How does a small protein grip a surface where acidic side chains, exposed loop backbone and greasy patches lie side by side? Each polar group it buries gives up water and needs a partner in return, while each nonpolar patch needs a cover of suitable shape. That is the problem posed by this site on a bacterial DUF2442 domain-containing protein.

The target sequence is: MNEILRITSVTWVGGHRLSLRFSDGTSKVVDVWPLLNGPVFEPLREEAYFSRGTLDSVCGTVVWPNGADFAPEALKSLAAETASAT

The starting design, a 90-residue helical minibinder, is: SYAALVRGFNGLIKEKKKELKKLIKKADKAREENDEKAKKKVKKKLEKLRDEIKNILSEAEAVGHPVMDGIINQLRDLIRRVEEQIDYLN

Backbone model:
């Protein structure tokens, strides 16, 4: 089966971080802050607005009310924000 | 002003994202039904959409100012997403 990389689950986990599940079976927590550049992304710097991101299952990515979204590959390329200090 | 220019590009990007979503729905339906005629029709529309976005990207790049970096990145990402849909229909 030819699959396009899609985000299948999105959970806001505080700050500007998302817990993501991808269609290839992987999951990770990412800090999206490095991508929040430019006028369309500026509102996402405010945590209350960032928390309003929702999964668009048709497009296979997270979208915000102002139309901002990211390619799944861009989110997957971000460094995992796992708690490595235990 | 750069602010008005940025608003214009963001409006175009929003419209192209809506069009892509509509075409993804049609592509998914055509694949589920194994409708080769519908697949070809959607593929042509995706190719037109890709070309339209490439033209917008060229305009954004021609501005030549760092304020456009976010717009340029969004347009490049959008082109990749459209091209993936075209390939998925093959």
């Amino acid at each position: 089966m030819n699959e396009i990389l899609r985000i299948t689950s999105v959970t806001w986990v505080g700050g500007h971080r998302l817990s993501l599940r991808f269609s290839d079976g992987t999951s990770k927590v990412v800090d999206v802050w490095p991508l929040l550049n430019g006028p369309v992304f500026e509102p996402l710097r405010e945590e209350a607005y960032f928390s309003r991101g929702t999964l668009d299952s048709v497009c296979g990515t997270v979208v915000w009310p102002n139309g901002a979204d990211f390619a799944p590959e861009a989110l997957k390329s971000l460094a995992a924000e796992t708690a490595s200090a235990t | 002003s750069y602010a008005a220019l940025v608003r214009g590009f963001n409006g175009l990007i929003k419209e192209k994202k809506k069009e892509l979503k509509k075409l993804i729905k049609k592509a998914d339906k055509a694949r589920e039904e194994n409708d080769e005629k519908a697949k070809k029709k959607v593929k042509k529309k995706l190719e037109k959409l890709r070309d339209e976005i490439k033209n917008i990207l060229s305009e954004a790049e021609a501005v030549g100012h760092p304020v456009m970096d976010g717009i340029i990145n969004q347009l490049r990402d959008l082109i990749r997403r459209v091209e993936e849909q075209i390939d998925y229909l093959n």

All structures and binding effects here are computed, not measured. Edits always refer to the binder, and each candidate is made from and compared with the baseline, the best design so far.

The starting design has no reliable modelled position on the target, so Y88, in its third helix, has no assignable contacts. Does Y88W change the predicted hold? Not really, and the baseline stays. The position remains uncertain, leaving no way to tell what the larger ring touches.

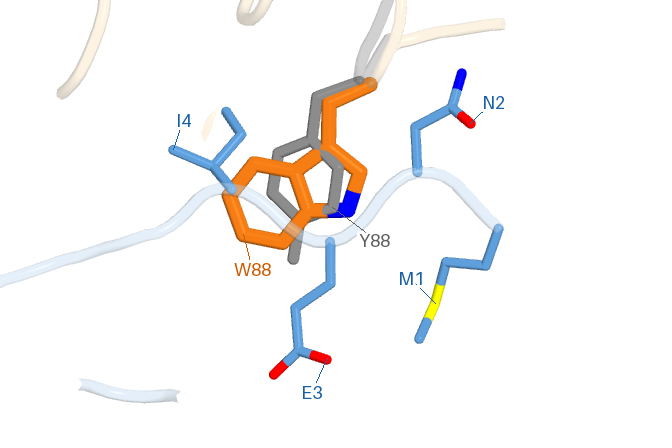
Y88W near target M1, N2, E3 and I4, with the old side chain gray, the new one orange and target residues blue, as in every close-up. Each close-up shows one of several predicted models, with close polar atoms joined by dashes; a bond that most other predictions lack is treated as absent in the text.

Next come N10V in the first helix and I71T and D77E in the third, again with no known contacts. What is the verdict? Detrimental in the prediction, so the edits are dropped. With neither design placed reliably, contacts cannot explain why.

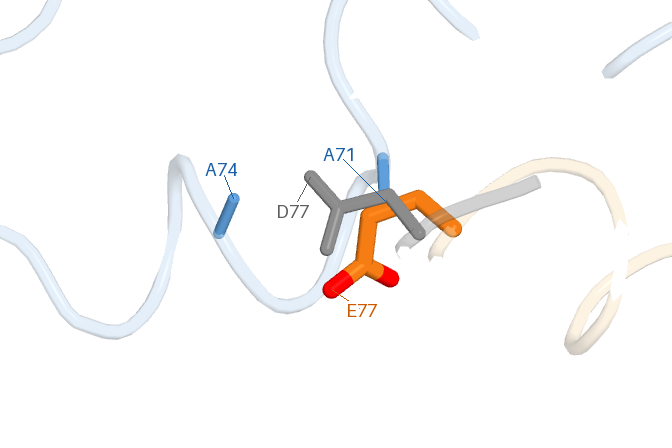
D77E with target A71 and A74.

G70S and E83Q both alter the third helix of the still unplaced binder. Should this candidate be considered a gain in binding? Yes, a large predicted gain, and it becomes the baseline. The binder now settles on the target, with S70 brushing target N37, G38, P39 and F41, and Q83 making no consistent contact. Serine may steady the helix better than glycine, and glutamine removes a charge facing an acidic protein, but neither edit can be credited alone.

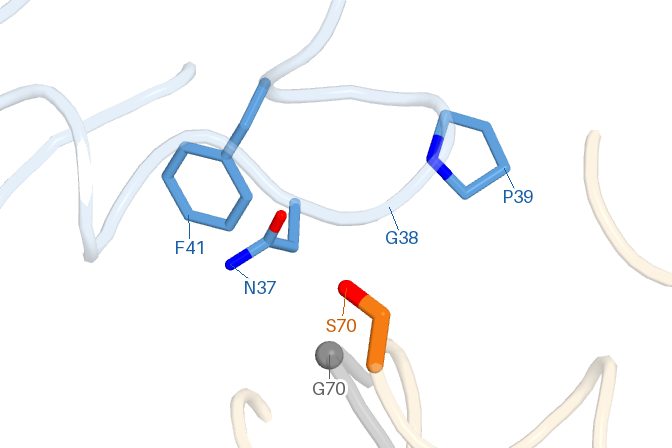
G70S with target N37, G38, P39 and F41.

Binder K14, in the first helix, grazes target P65, N66 and G67. Is the binder worse after K14Y? Yes, it is predicted to bind worse, and lysine stays. The tyrosine rests against target G67, but this loop probably suits a flexible, charged hydrogen-bond donor better than a ring.

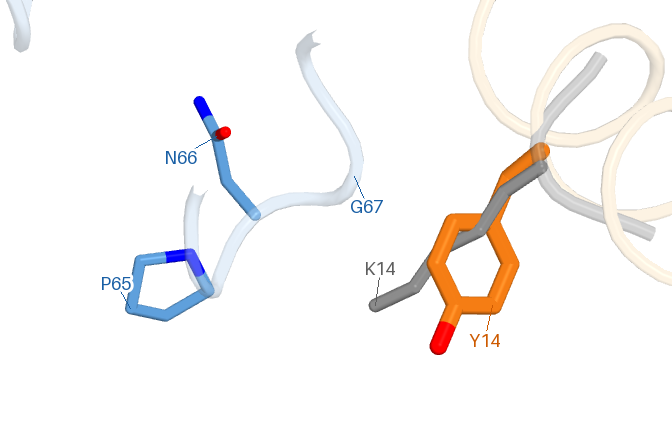
K14Y with target P65, N66 and G67.

Farther along that helix, I24 nestles against target V58 and C59. Is the I24T version a better binder than the baseline? No, it is predicted to be far poorer and is discarded. It no longer docks reliably. Threonine keeps the branching but is smaller and polar, so it likely covers this hydrophobic patch badly.

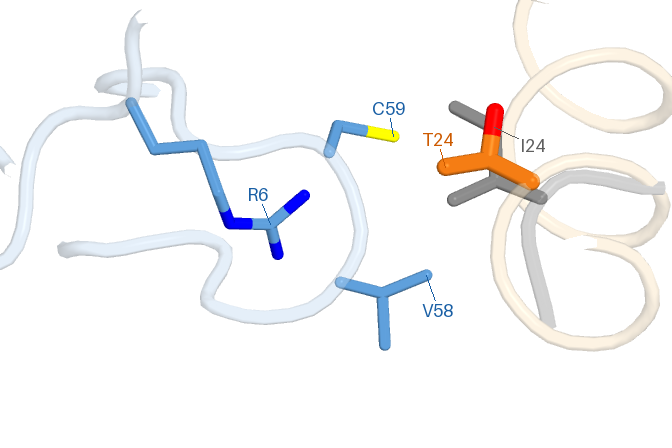
I24T laid onto the earlier design's pose, with target R6, V58 and C59.

In the third helix, R80 forms a salt bridge with target E73. With R80K, does binding go down? Yes, predicted binding drops, so arginine stays. The lysine finds no lasting partner. Its charge is the same, which suggests that arginine's reach and broad guanidinium group matter on this baseline.

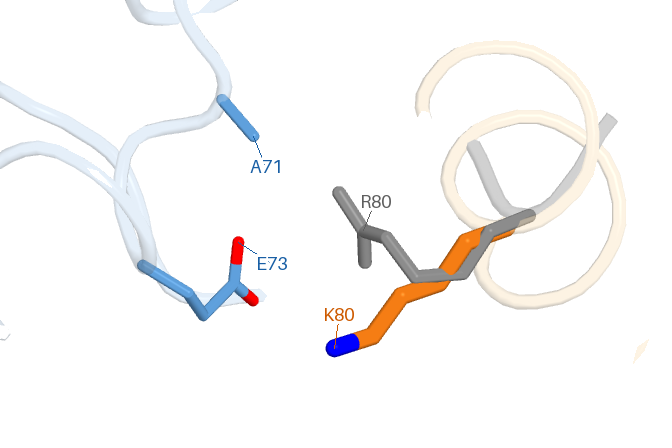
R80K with target A71 and E73.

First-helix N10 lies at the edge of target P39 and V40. Does N10D change the hold? Yes, it is predicted to hold better, and this candidate becomes the baseline. Aspartate makes the same glancing contacts, so they do not explain the gain.

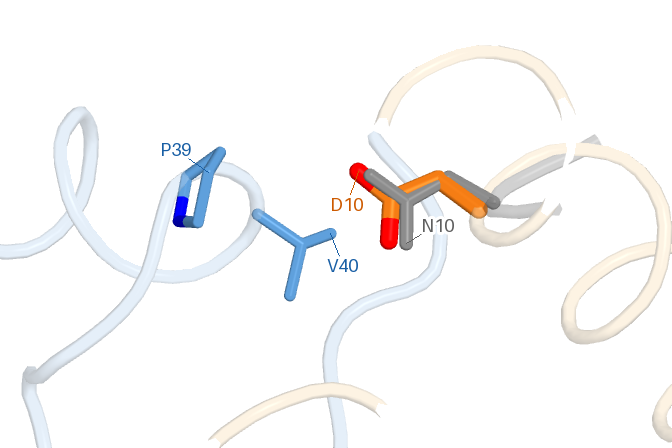
N10D with target P39 and V40.

I71T and E84N change the third helix, where I71 has no regular target contact and E84 leans on target I4 while sitting near the like-charged target E73. What is the verdict? Strongly detrimental in the prediction, and both are dropped. The binding position becomes uncertain. Lost contact with target I4 or disturbed packing within the binder could be responsible.

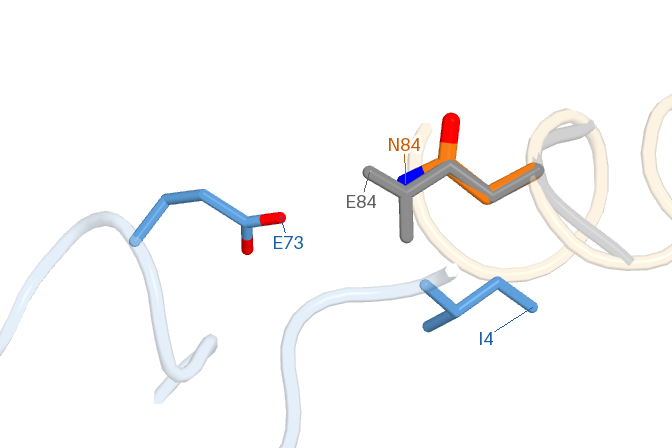
E84N laid onto the earlier design's pose, with target I4 and E73.

Binder K14 skims target P65 and N66, I24 meets target V58 and C59, and third-helix Q74 lies against target F41. Do K14Y, I24L and Q74T together gain binding? No, the predicted loss is large, and the baseline stands. No dependable arrangement remains. K14Y has already hurt alone, while leucine's different shape and threonine's shorter reach may add to the damage.

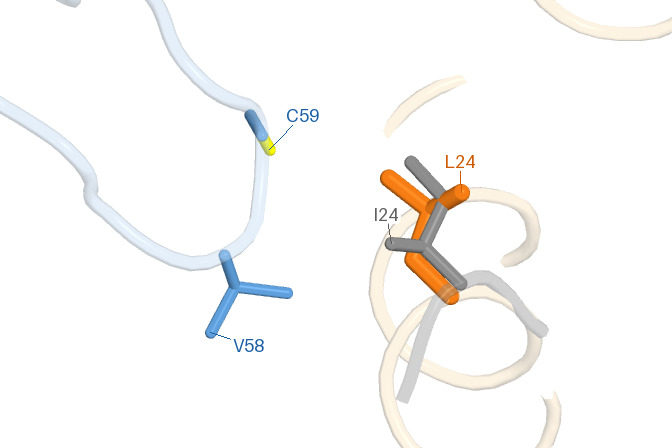
I24L with target V58 and C59.

Binder D10 brushes target P39 and V40, R80 pairs with target E73, and Y88 covers target N2, E3 and I4. Is the binder worse after D10Y, R80S and Y88R? Yes, far worse by prediction, so none is kept. The model cannot place it with confidence. Giving up a salt bridge and an aromatic cover together is a plausible cause, though the edits cannot be separated.

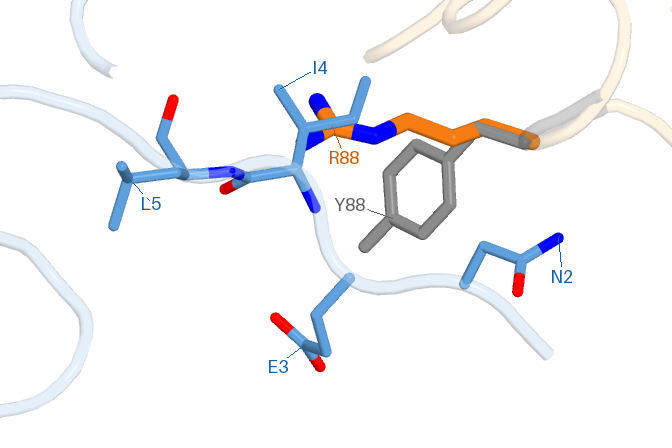
Y88R laid onto the earlier design's pose, with target N2, E3, I4 and L5.

First-helix K21 lies along target D56, V58 and C59 and forms a salt bridge with that aspartate, while I24 shares the latter two residues. Do K21Y and I24M make a better binder? No, a much poorer one is predicted, and it is set aside. Docking becomes unreliable. Tyrosine cannot supply the positive charge, and methionine may fit the patch less snugly than isoleucine.

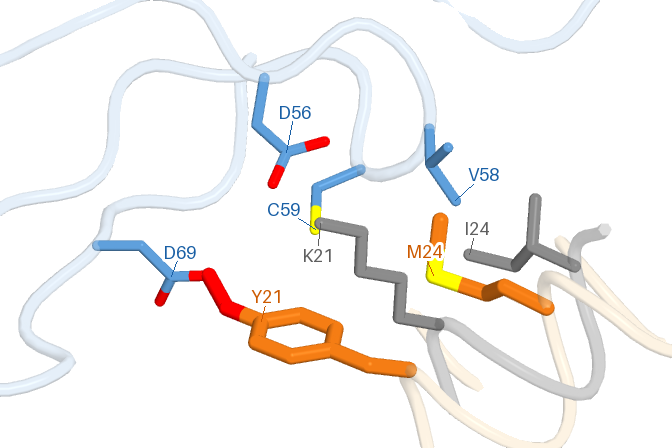
K21Y and I24M with target D56, V58, C59 and D69.

Binder E84 still touches target I4 and lies near target E73. With E84N alone, does binding go down? Yes, it drops steeply in the prediction, and glutamate stays. The binder loses its defined position, so this edit does harm even without I71T. On this baseline, contact with target I4 may be worth more than relief from charge repulsion.

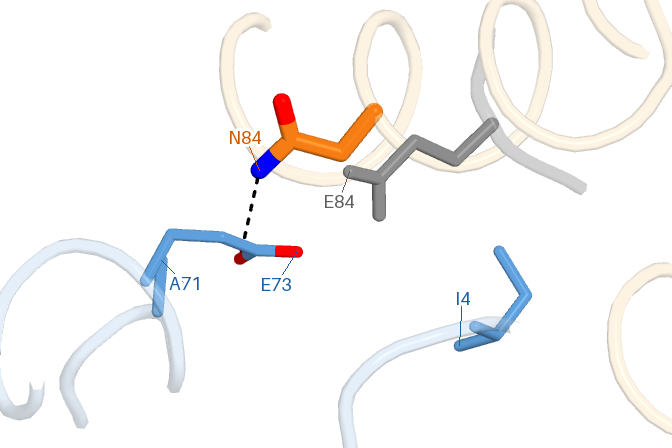
E84N with target I4, A71 and E73.

Binder K14 lightly touches target P65 and N66, and R80 bridges to target E73. Do K14N and R80Y alter the hold? Yes, the predicted hold is much weaker, and both are rejected. N14 only grazes target N66 and G67, and Y80 only grazes target E73. Losing the salt bridge, and two positive charges beside an acidic surface, probably contributes.

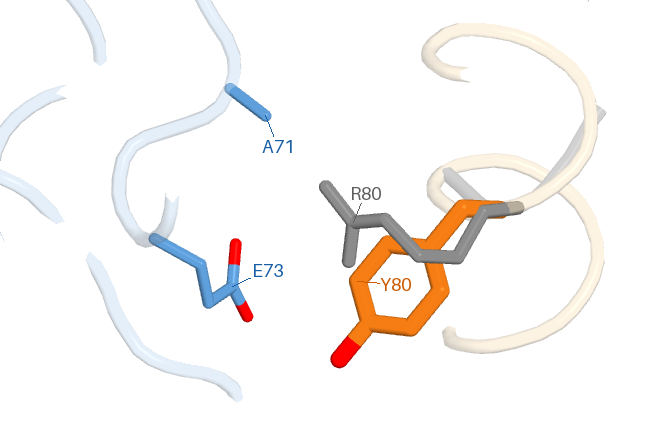
R80Y with target A71 and E73.

Binder I24 sits on target V58 and C59, and Y88 on target N2, E3 and I4. Third-helix R81 pairs with target D69 and rests on target A71. What is the verdict on I24F, R81Q and Y88Q? Strongly detrimental as modelled, so the baseline stays. The complex is no longer well defined. Crowding at 24, lost charge at 81 and a lost ring at 88 are all possible causes.

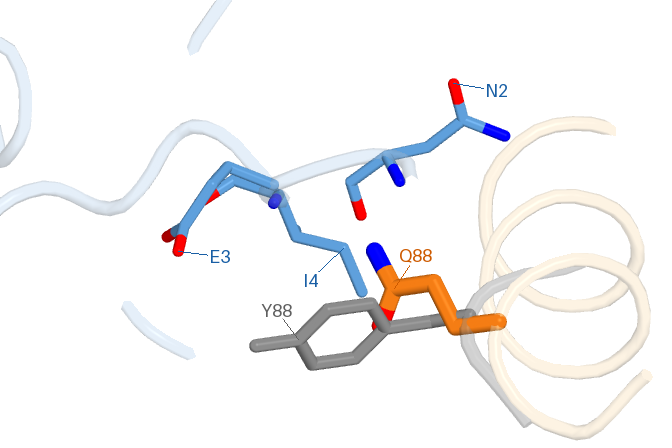
Y88Q laid onto the earlier design's pose, with target N2, E3 and I4.

Binder R7, in the first helix, and binder D69, in the third, have no persistent target contacts, whereas third-helix Q85 touches target I4. Do R7A, D69N and Q85M gain binding? Yes, a gain is predicted, and all three enter the baseline. A7 and N69 remain without steady partners, and M85 lies against target I4, plausibly a better nonpolar match, though its share is not isolated. Elsewhere, binder K14 gains a hydrogen bond to the backbone of target N66, and binder R31 gains one to the backbone of target N2, plus a salt bridge with target E3. Binder E84 stops packing against target I4, as does binder Y88 against target N2.

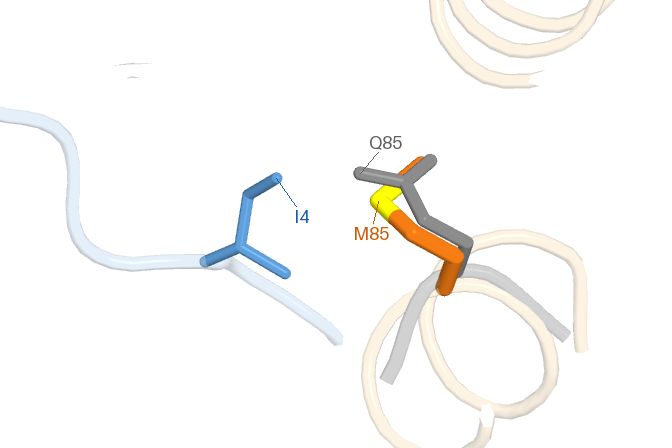
Q85M with target I4.

First-helix K17 hydrogen-bonds to the backbone of target G67 and lies against target D69 in a salt bridge. Third-helix D87 has a backbone hydrogen bond with target N2. Is the binder worse after K17L and D87F? Yes, it is predicted to bind far worse, and neither is kept. Its placement becomes doubtful. Leucine can make neither of lysine's polar bonds, a likely cost, although phenylalanine may also interfere.

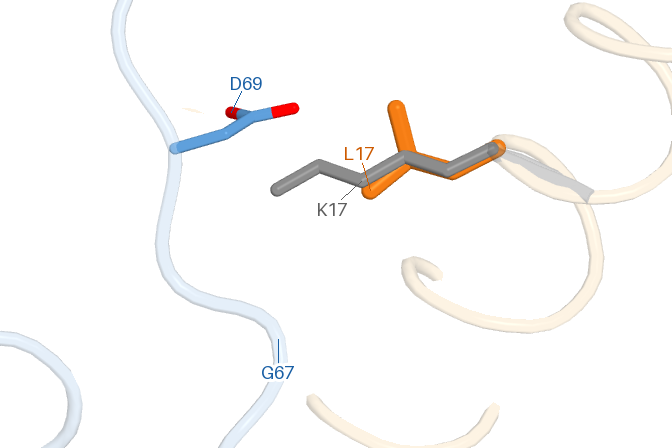
K17L laid onto the earlier design's pose, with target G67 and D69.

Binder K14 bonds to the backbone of target N66, K21 engages target D56, V58 and C59, and E84 sits near target E73. Is the version with K14Q, K21N and E84K a better binder? No, it is far poorer in the prediction and is dropped. No convincing docked position emerges. Any attraction between K84 and target E73 apparently fails to offset the other changes, including the loss of two engaged lysines.

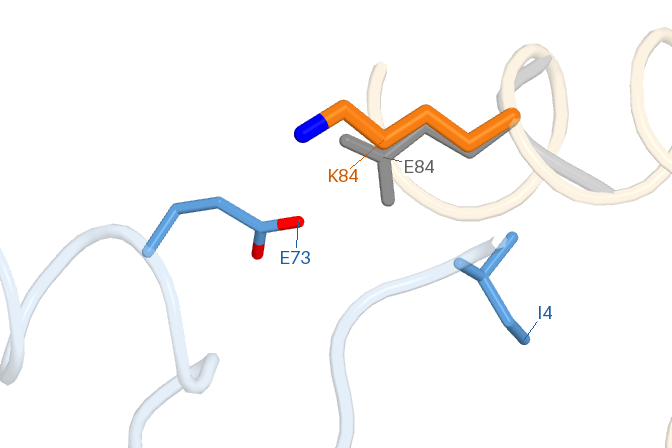
E84K laid onto the earlier design's pose, with target I4 and E73.

Binder K21 offers its carbon chain to target V58 and C59 and its charge to target D56. With K21D alone, does binding go down? Yes, predicted binding falls sharply, so lysine stays. The binder no longer finds a reliable seat. Aspartate likely repels target D56 and is too short to cover the neighbouring patch.

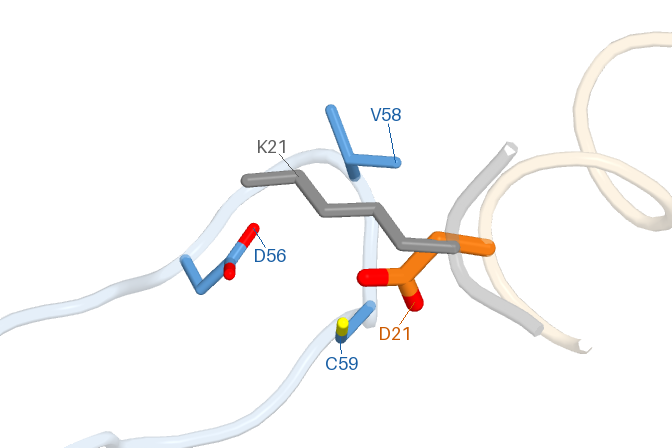
K21D with target D56, V58 and C59.

Binder E84 remains close to the like-charged target E73, now without packing against target I4. Does E84N change the hold of this baseline? Yes, it is predicted to hold better, and it becomes the new baseline. N84 hydrogen-bonds to target E73 and binder S70 gains a hydrogen bond to the backbone of target N37, while binder R80 loses its salt bridge with target E73. Why does an edit that hurt earlier help here? Perhaps, with M85 covering target I4, position 84 is free to trade repulsion for a hydrogen bond.

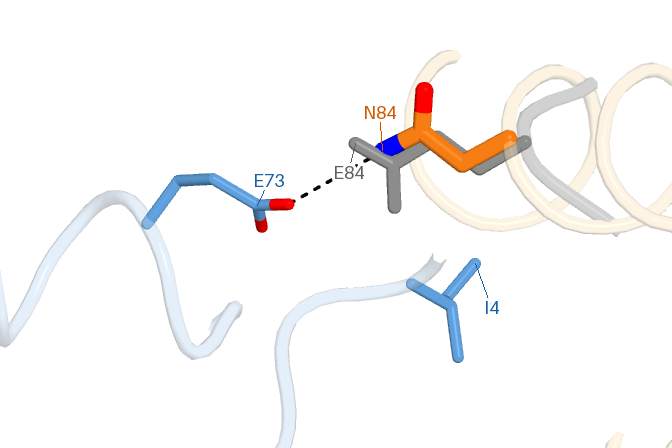
E84N with target I4 and E73.

That candidate is the best overall, carrying R7A, N10D, D69N, G70S, E83Q, E84N and Q85M. It is predicted to bind far better than the start, through a confidently modelled interface.

Its sequence is: SYAALVAGFDGLIKEKKKELKKLIKKADKAREENDEKAKKKVKKKLEKLRDEIKNILSEAEAVGHPVMNSIINQLRDLIRRVQNMIDYLN

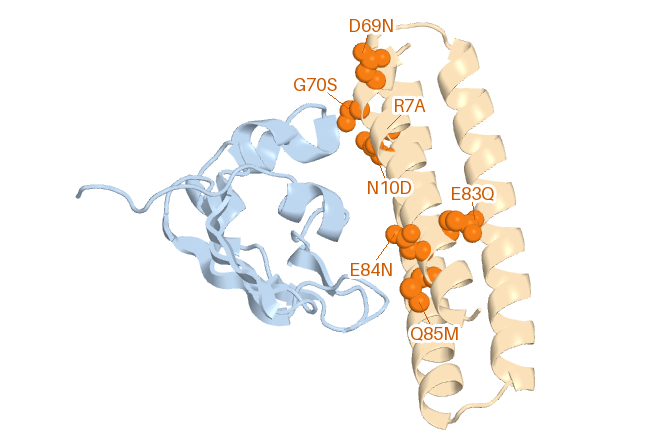
The whole final complex, with the target pale blue, the binder pale orange and side chains that differ from the start as orange spheres.

What does this target want from a binder? The predictions favor long, positive side chains facing its acidic groups: binder K21 at target D56, binder K17 and R81 at target D69, and binder R31 at target E3. Binder D28 supplies the opposite charge for target R6. Exposed loop backbone suits hydrogen-bond donors, with binder K14, K17 and S70 meeting target N66, G67 and N37, respectively.

The modelled packing places binder I24 on target V58 and C59, with binder K25 also on V58. Binder M85 and Y88 cover target I4, binder Q74 meets target F41, and binder V6 meets target P39. The evidence is most direct for K14, K21 and I24, whose single edits each lower predicted binding, while the other interface positions mostly change in groups or go untested.

The predictions argue against an acid at binder position 21, a small polar residue at 24 and tyrosine at 14. Near target E73 the preference depends on context: arginine at 80 is favored over lysine on an earlier baseline, and asparagine at 84 is favored only after R7A, D69N and Q85M are in place.